The target is a DUF465 domain-containing protein.

Target sequence: MATITMENAEEVKRRISELNLEHRDLDRAIEALELNPLHDELQLKRLKKRKLMLKDQIFMLQRQLVPDIPA

Starting minibinder sequence: SPERERQLTQLAHEFMLIAFEFIDNSGDKEKLLAITRRAFEAVKNDPELLAHFKERAIESAELFEDEELKEKVLEILNQ

Predicted complex (target, then binder):
Amino acid sequence: MATITMENAEEVKRRISELNLEHRDLDRAIEALELNPLHDELQLKRLKKRKLMLKDQIFMLQRQLVPDIPA
Amino acid sequence: SPERERQLTQLAHEFMLIAFEFIDNSGDKEKLLAITRRAFEAVKNDPELLAHFKERAIESAELFEDEELKEKVLEILNQ
Repeated sequence: MATITMENAEEVKRRISELNLEHRDLDRAIEALELNPLHDELQLKRLKKRKLMLKDQIFMLQRQLVPDIPA
Repeated sequence: SPERERQLTQLAHEFMLIAFEFIDNSGDKEKLLAITRRAFEAVKNDPELLAHFKERAIESAELFEDEELKEKVLEILNQ
């Protein structure tokens, strides 16, 4: 029996939604940090790297989705 | 094909892993350029994948702070 099901696709979609929310929160944190002239540049670089990691994770998950086309 | 889709996705992910190592100042420049070339050649005929790969490659290069390396990555992407 294959391990890929409609339930697995819905779990992938839920994970994508979670990562998108984290990405949006991270964008807000980066914007706030950039407005602070005393911000730690290493901290900012770490946040931007995390943002890229999230985008890569979302991309990989999106490529896993195979549309089940009922109509 | 599912095999081709998996191969293209894996190449894009390998680029990101190598790029992350370089952003942390532990990367191998020639290894980064090699995977950039491999991934570009694999996706160049798929407009959607090419656009996604170029976006990720440019965003990663902005964090390198090595302008020469950034320019070399862009040269590969603009072939």

Nothing here has been measured; all structures and effects on binding are computed predictions.

We begin with E59→D, in the binder's third helix. With this change in place, the binder is predicted to roughly match the parent, meaning the best design so far. E59 rests against target L52 and forms a salt bridge with target K55, and the shorter aspartate does both. Either acid seems able to reach the lysine. The parent stays.

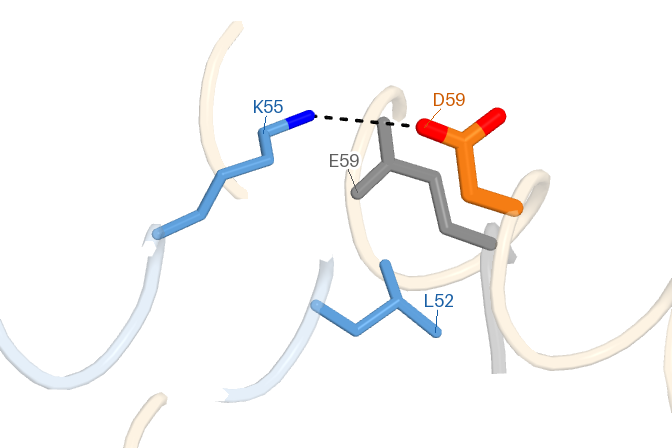
E59→D beside target L52 and K55, with the old side chain in gray, the new one in orange and target residues in blue. These views use one predicted model apiece and draw its polar contacts as dashes; the description keeps to bonds found in a majority of the models.

The binder with L49→V, also in helix 3, should bind about as avidly as the parent, according to the prediction. Neither leucine nor valine makes a lasting contact with the target here, so shortening the side chain has little to take away. We keep L49.

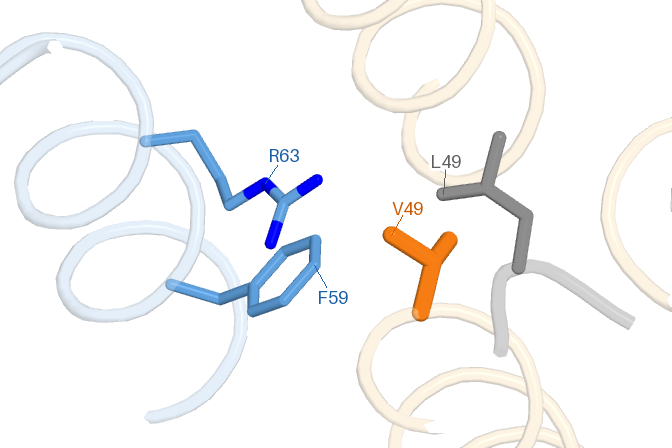
L49→V, shown with target F59 and R63.

D24→R, in helix 1, yields a binder expected to grip the target less firmly than the parent. D24 lies against target K49 and pairs with its charge. Arginine would put a positive group by that lysine, plausibly turning attraction into repulsion. The variant cannot be placed reliably on the target, however, so its contacts are unknown. The change is dropped.

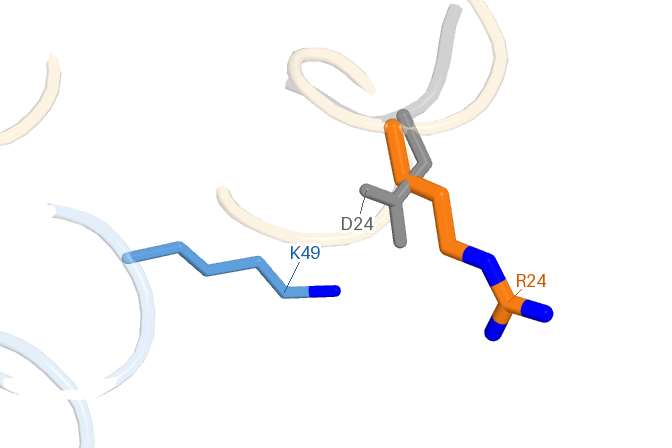
D24→R near target K49, with the variant laid onto the parent's pose.

Following R56→Q, in helix 3, the modelled complex is far more stable than the parent's. R56 leans on target K55 and hydrogen bonds to its backbone, which holds two positive charges close together. Neutral glutamine bonds to the backbone of target L52 instead. The likely lesson is that relieving repulsion while keeping a hydrogen bond pays well.

Packing also adjusts along binder helix 1: H13 gains target M53, M16 gains target L52 and I23 gains target K45, while T9 and D24 stop packing against target R63 and K49, respectively. This design becomes the parent.

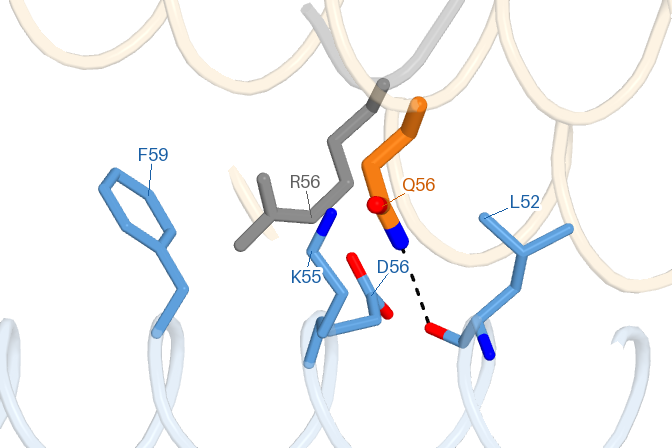
R56→Q among target L52, K55, D56 and F59.

If F20→A, R38→E and S60→Y are applied together, predicted binding goes down. In helix 1, F20 spans target K49, L52 and M53, whereas alanine reaches only K49. Binder H13 and M16 also lose hold of target M53 and L52, respectively. Y60, in helix 3, settles against target L52, which serine only grazes, and position 38, in helix 2, has no lasting contact either way. Lost hydrophobic cover is a reasonable explanation, though the step isolates none of the changes. All three are dropped.

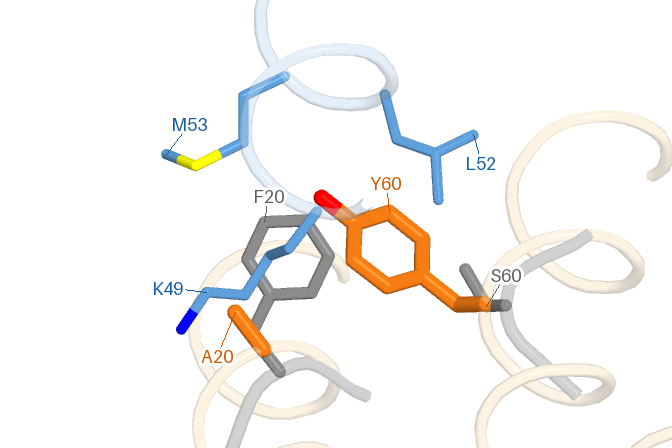
F20→A and S60→Y with target K49, L52 and M53.

The variant with P2→K, M16→E and F20→Y, all in helix 1, is much like the parent in predicted binding. Where proline hardly reaches target D68, K2 lies against it and hydrogen bonds to the backbone of target V66. E16 gives up methionine's contact with target L52 and puts a negative charge beside target D56. Y20 retains target K49 and M53 but not L52. A gain at the helix tip may offset losses further along. The parent is unchanged.

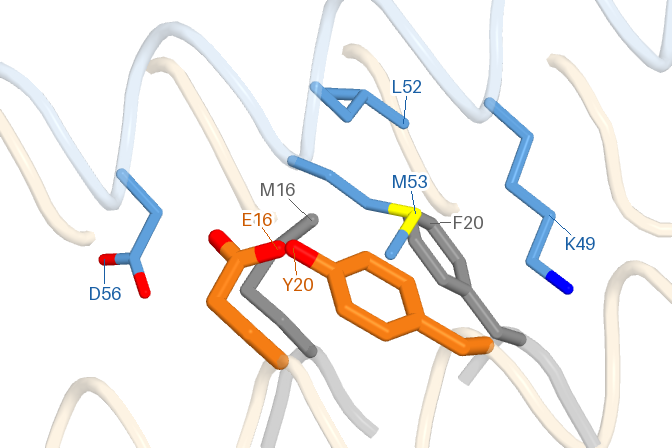
F20→Y and M16→E with target K49, L52, M53 and D56.

With P2→R, E5→D and F20→V in place along helix 1, the binder is predicted to outperform the parent. R2 packs against D68, in a target loop, and forms a salt bridge with it. D5 preserves glutamate's bridge to target R63, and V20 still covers target K49 and M53, though it releases L52. Elsewhere, binder R6 bonds to the backbone of target M1 and binder D24 regains its packing against target K49. The new charge pair is an attractive explanation, but the credit belongs to the set. All three changes are carried forward.

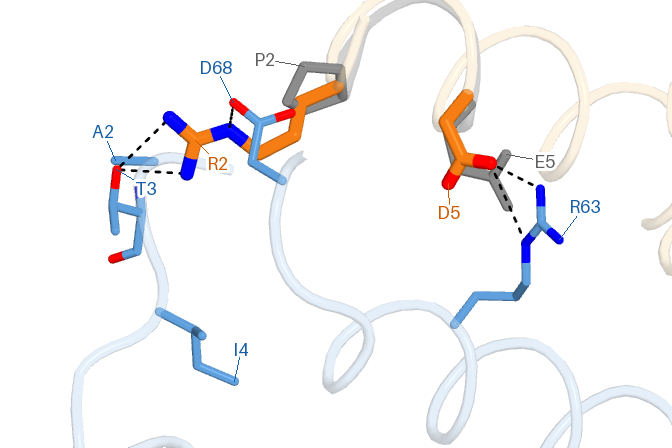
P2→R and E5→D with target A2, T3, I4, R63 and D68.

The binder with A39→V is expected to bind about as avidly as the parent. This helix 2 position makes no persistent contact with the target as either residue, so the extra hydrophobic bulk apparently adds nothing to the interface. We keep alanine.

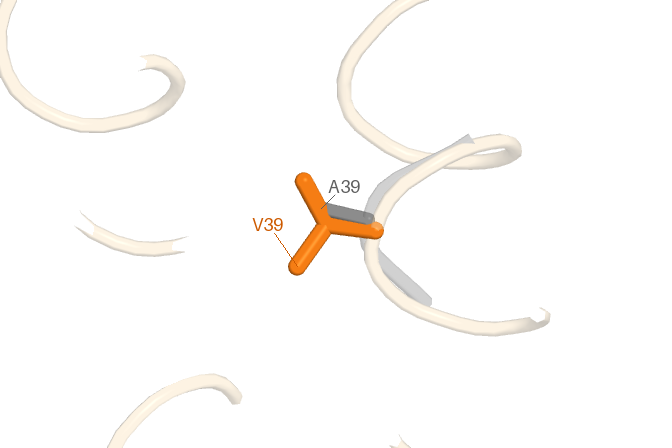
A39→V, with no target residue near enough to draw.

R2→K, L17→F and V20→I, in helix 1, yield a binder predicted to grip about as firmly as the parent. K2 stays against target D68 but trades the salt bridge for backbone hydrogen bonds involving target V66 and D68. F17 presses on target M53, which leucine only brushes, and I20 covers target K49 and M53 as valine does. Binder R6 loses its bond to target M1. New contacts need not add up to a net gain, and the parent stays.

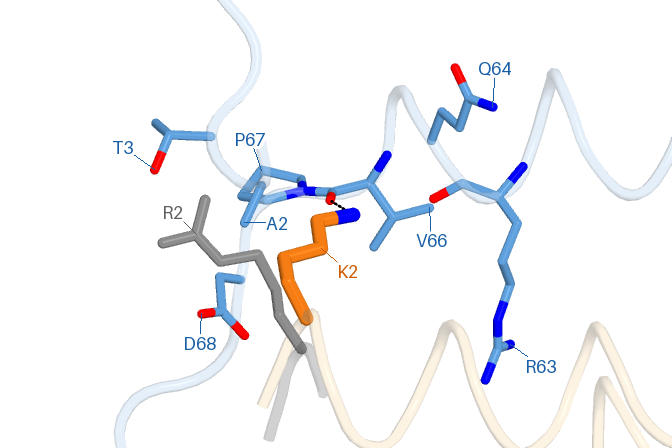
R2→K with nearby target residues, including R63, V66, P67 and D68.

Following R2→L, H52→I and E65→F, the complex is computed to be far less stable. Each change removes a polar interaction. L2 cannot pair with target D68 and scarcely meets it. In helix 3, I52 keeps histidine's packing against target F59 but not its hydrogen bond to target D56. In a binder loop, E65 forms a salt bridge with target K45, whereas F65 finds no regular partner.

The binder also shifts on the target. It gains some packing, such as binder A12 against target F59, but loses the bridge from binder D24 to target K49. Hydrophobic contact seems a poor substitute for these polar pairings, although no single change can be blamed. None is kept.

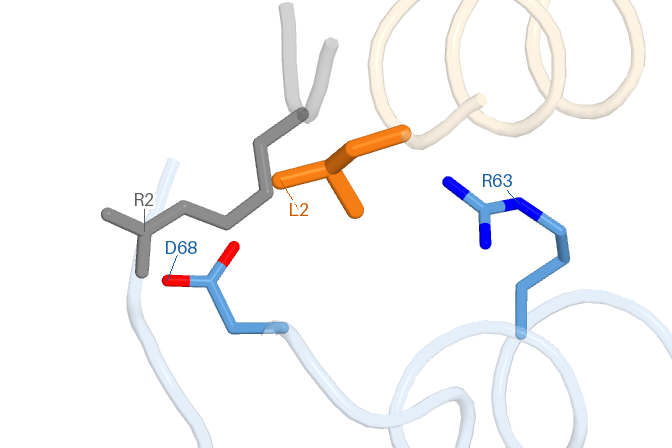
R2→L near target R63 and D68, with the parent laid onto the variant's pose.

If E65→D is applied to that loop, predicted binding stays about flat. Aspartate maintains the salt bridge with target K45, which suggests that either length of acid will do here. Binder L63 gains a backbone hydrogen bond with target K45, while binder R6 loses its bond to target M1. We keep E65.

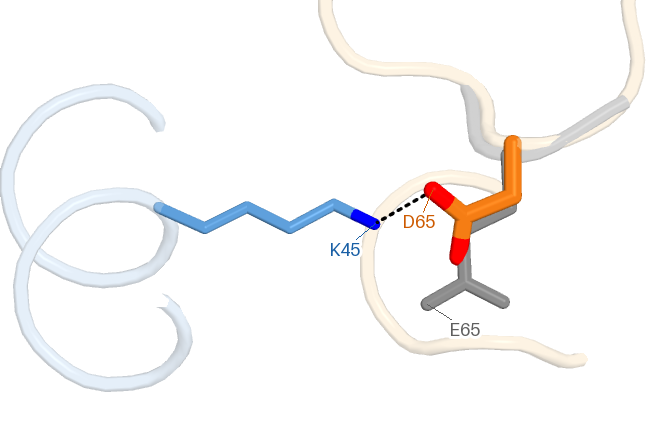
E65→D beside target K45.

The variant with T9→D, L63→A and E65→D is predicted to be a much weaker binder than the parent. In helix 1, T9 rests on target M60. D9 instead pairs with target R63, and binder D5 loses its own bridge to that arginine, as if the acids compete. In helix 3, L63 lies along target K48, which alanine hardly reaches. D65 now has no stable contact with target K45, and binder I23 loses its backbone hydrogen bond to that lysine.

Since E65→D is tolerated alone, the damage probably comes from the other changes or from the combination. The set is discarded.

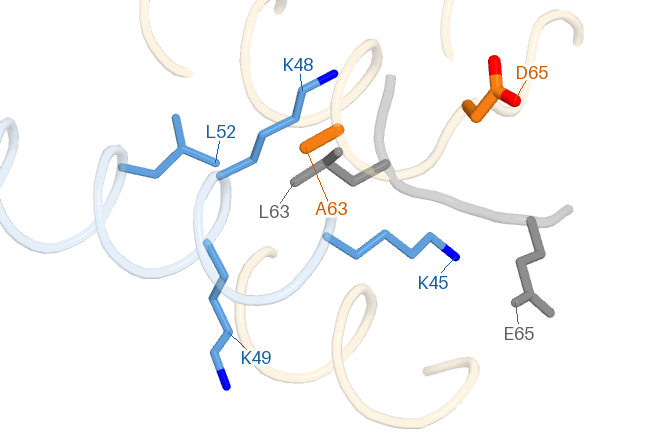
L63→A and E65→D with target K45, K48, K49 and L52.

With M16→N, L49→F and E55→D in place, the binder surpasses the parent in predicted binding. M16 packs against target L52, M53 and D56. Asparagine keeps the D56 contact without bringing a charge to it, and hydrogen bonds to the backbone of target L52. In this parent, binder L49 does touch target F59, and the larger phenylalanine extends to target R63 as well. D55, in helix 3, retains the salt bridge to target K55.

Several polar links disappear: binder R6 to target M1, binder D46 to target R63, and binder H52 to target D56. The new hydrogen bond and broader aromatic packing may outweigh them, but their shares cannot be separated. This design becomes the parent.

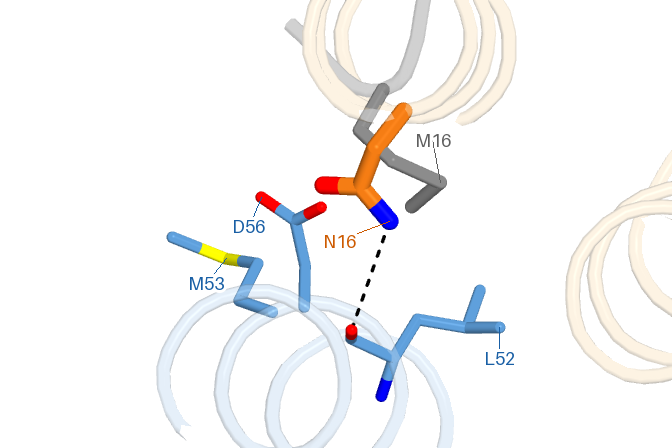
M16→N beside target L52, M53 and D56.

The binder with R2→N, F49→Y and E59→K is modelled as binding about as avidly as the parent. R2 only packs against target D68 in this parent, and asparagine does likewise. Y49 keeps the ring against target F59 and R63, and position 59 merely skims target L52 as either residue. Binder D55 loses its bridge to target K55, while binder I23 gains packing against target K49. These differences appear to balance, and the changes are not adopted.

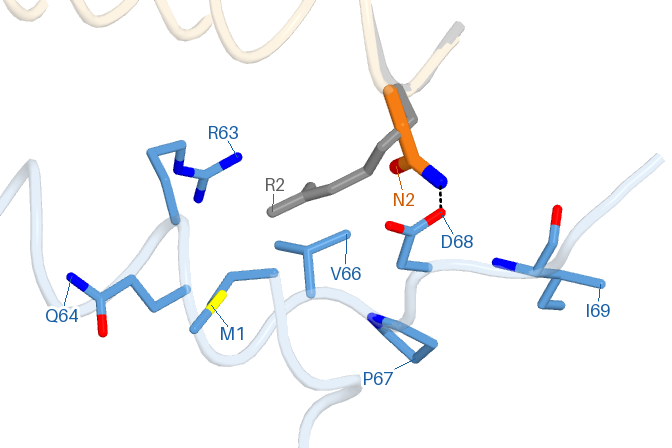
R2→N with nearby target residues, including M1, R63, V66 and D68.

R38→Y, in helix 2, yields a binder whose predicted grip is about as firm as the parent's. Neither side chain engages the target consistently. Contacts move elsewhere, with binder I23 taking over from binder V20 against target K49, for example, but nothing directly ties this to position 38. We keep arginine.

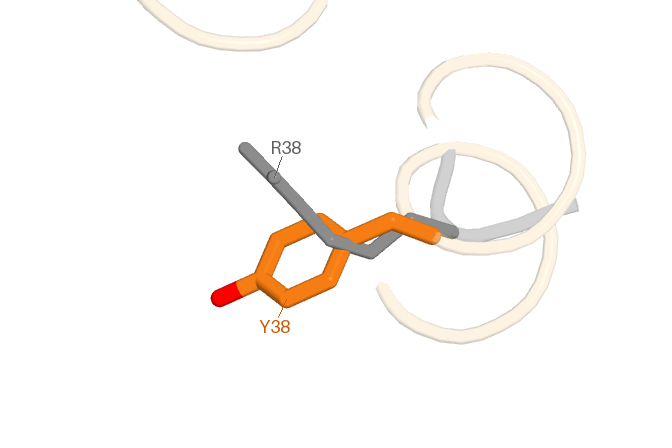
R38→Y, with no target residue close enough to appear.

Following N78→A, in helix 4, the modelled complex is about equally stable. Position 78 has no lasting partner on the target before or after, so its amide seems dispensable for binding. Binder I23 again picks up target K49, to no evident benefit. The parent stands.

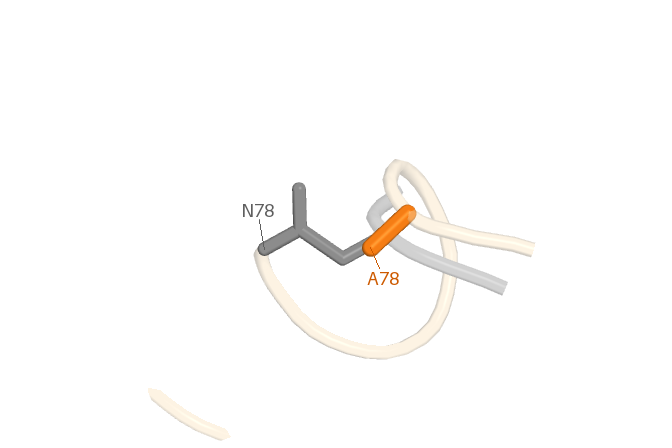
N78→A, with no target residue within drawing range.

If A12→T, I23→V and E59→D are applied, binding is expected to stay roughly level. In helix 1, position 12 only grazes target D56 as either residue, while V23 keeps isoleucine's packing against target K45 and adds a backbone hydrogen bond with it. D59 forms a salt bridge to target K55 that E59 lacks in this parent. Binder N16, however, loses its bond to the backbone of target L52, perhaps cancelling the gains. The changes are set aside.

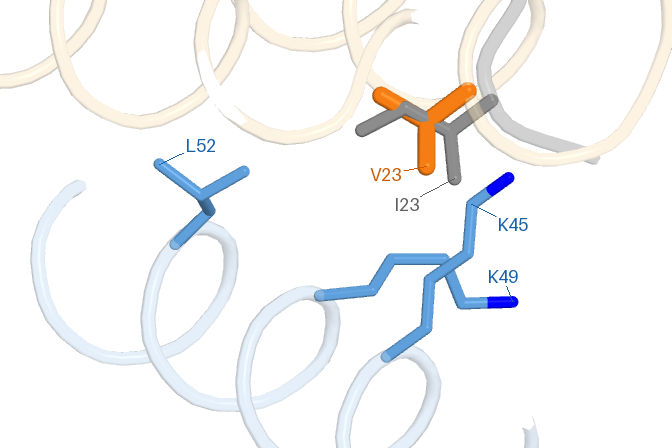
I23→V with target K45, K49 and L52.

The best design overall therefore carries P2→R, E5→D, M16→N, F20→V, L49→F, E55→D and R56→Q. It is predicted to bind far better than the starting design, and its interface is modelled with confidence.

Final sequence: SRERDRQLTQLAHEFNLIAVEFIDNSGDKEKLLAITRRAFEAVKNDPEFLAHFKDQAIESAELFEDEELKEKVLEILNQ

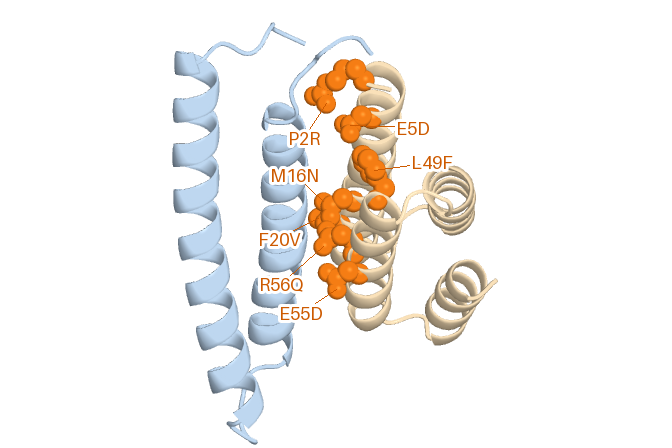
The whole final complex, with the target in pale blue, the binder in pale orange and side chains that differ from the start as orange spheres.

What does this target want from a binder? The predictions favor an interface built on binder helices 1 and 3, with acids facing the target's basic residues: binder D5 and E48 at target R63, binder D24 at target K49, binder D55 at target K55, and binder loop residue E65 at target K45. Near target K55 and D56, they favor neutral amides that can bond to the backbone of target L52. Binder Q56 is the clearest case, giving a large predicted gain on its own, while N16 arrives as part of a group.

Packing completes the interface. At binder position 20, valine is large enough to cover target K49 and M53. Binder I23 and L63 lie against target K45 and K48, the rings of binder F49 and H52 meet target F59, and binder T9 and H13 cover target M60, with H13 also bonding to target D56. At binder position 2, arginine, lysine and asparagine all reach target D68.

The predictions argue against arginine at binder positions 24 and 56, where it faces target lysines. Less certainly, because the changes come in groups, they also argue against cutting binder positions 20 or 63 down to alanine, adding an acid at position 9, or making the polar residues at 2, 52 and 65 hydrophobic. The changes tried away from the interface, at binder positions 38, 39 and 78, offer no predicted gain.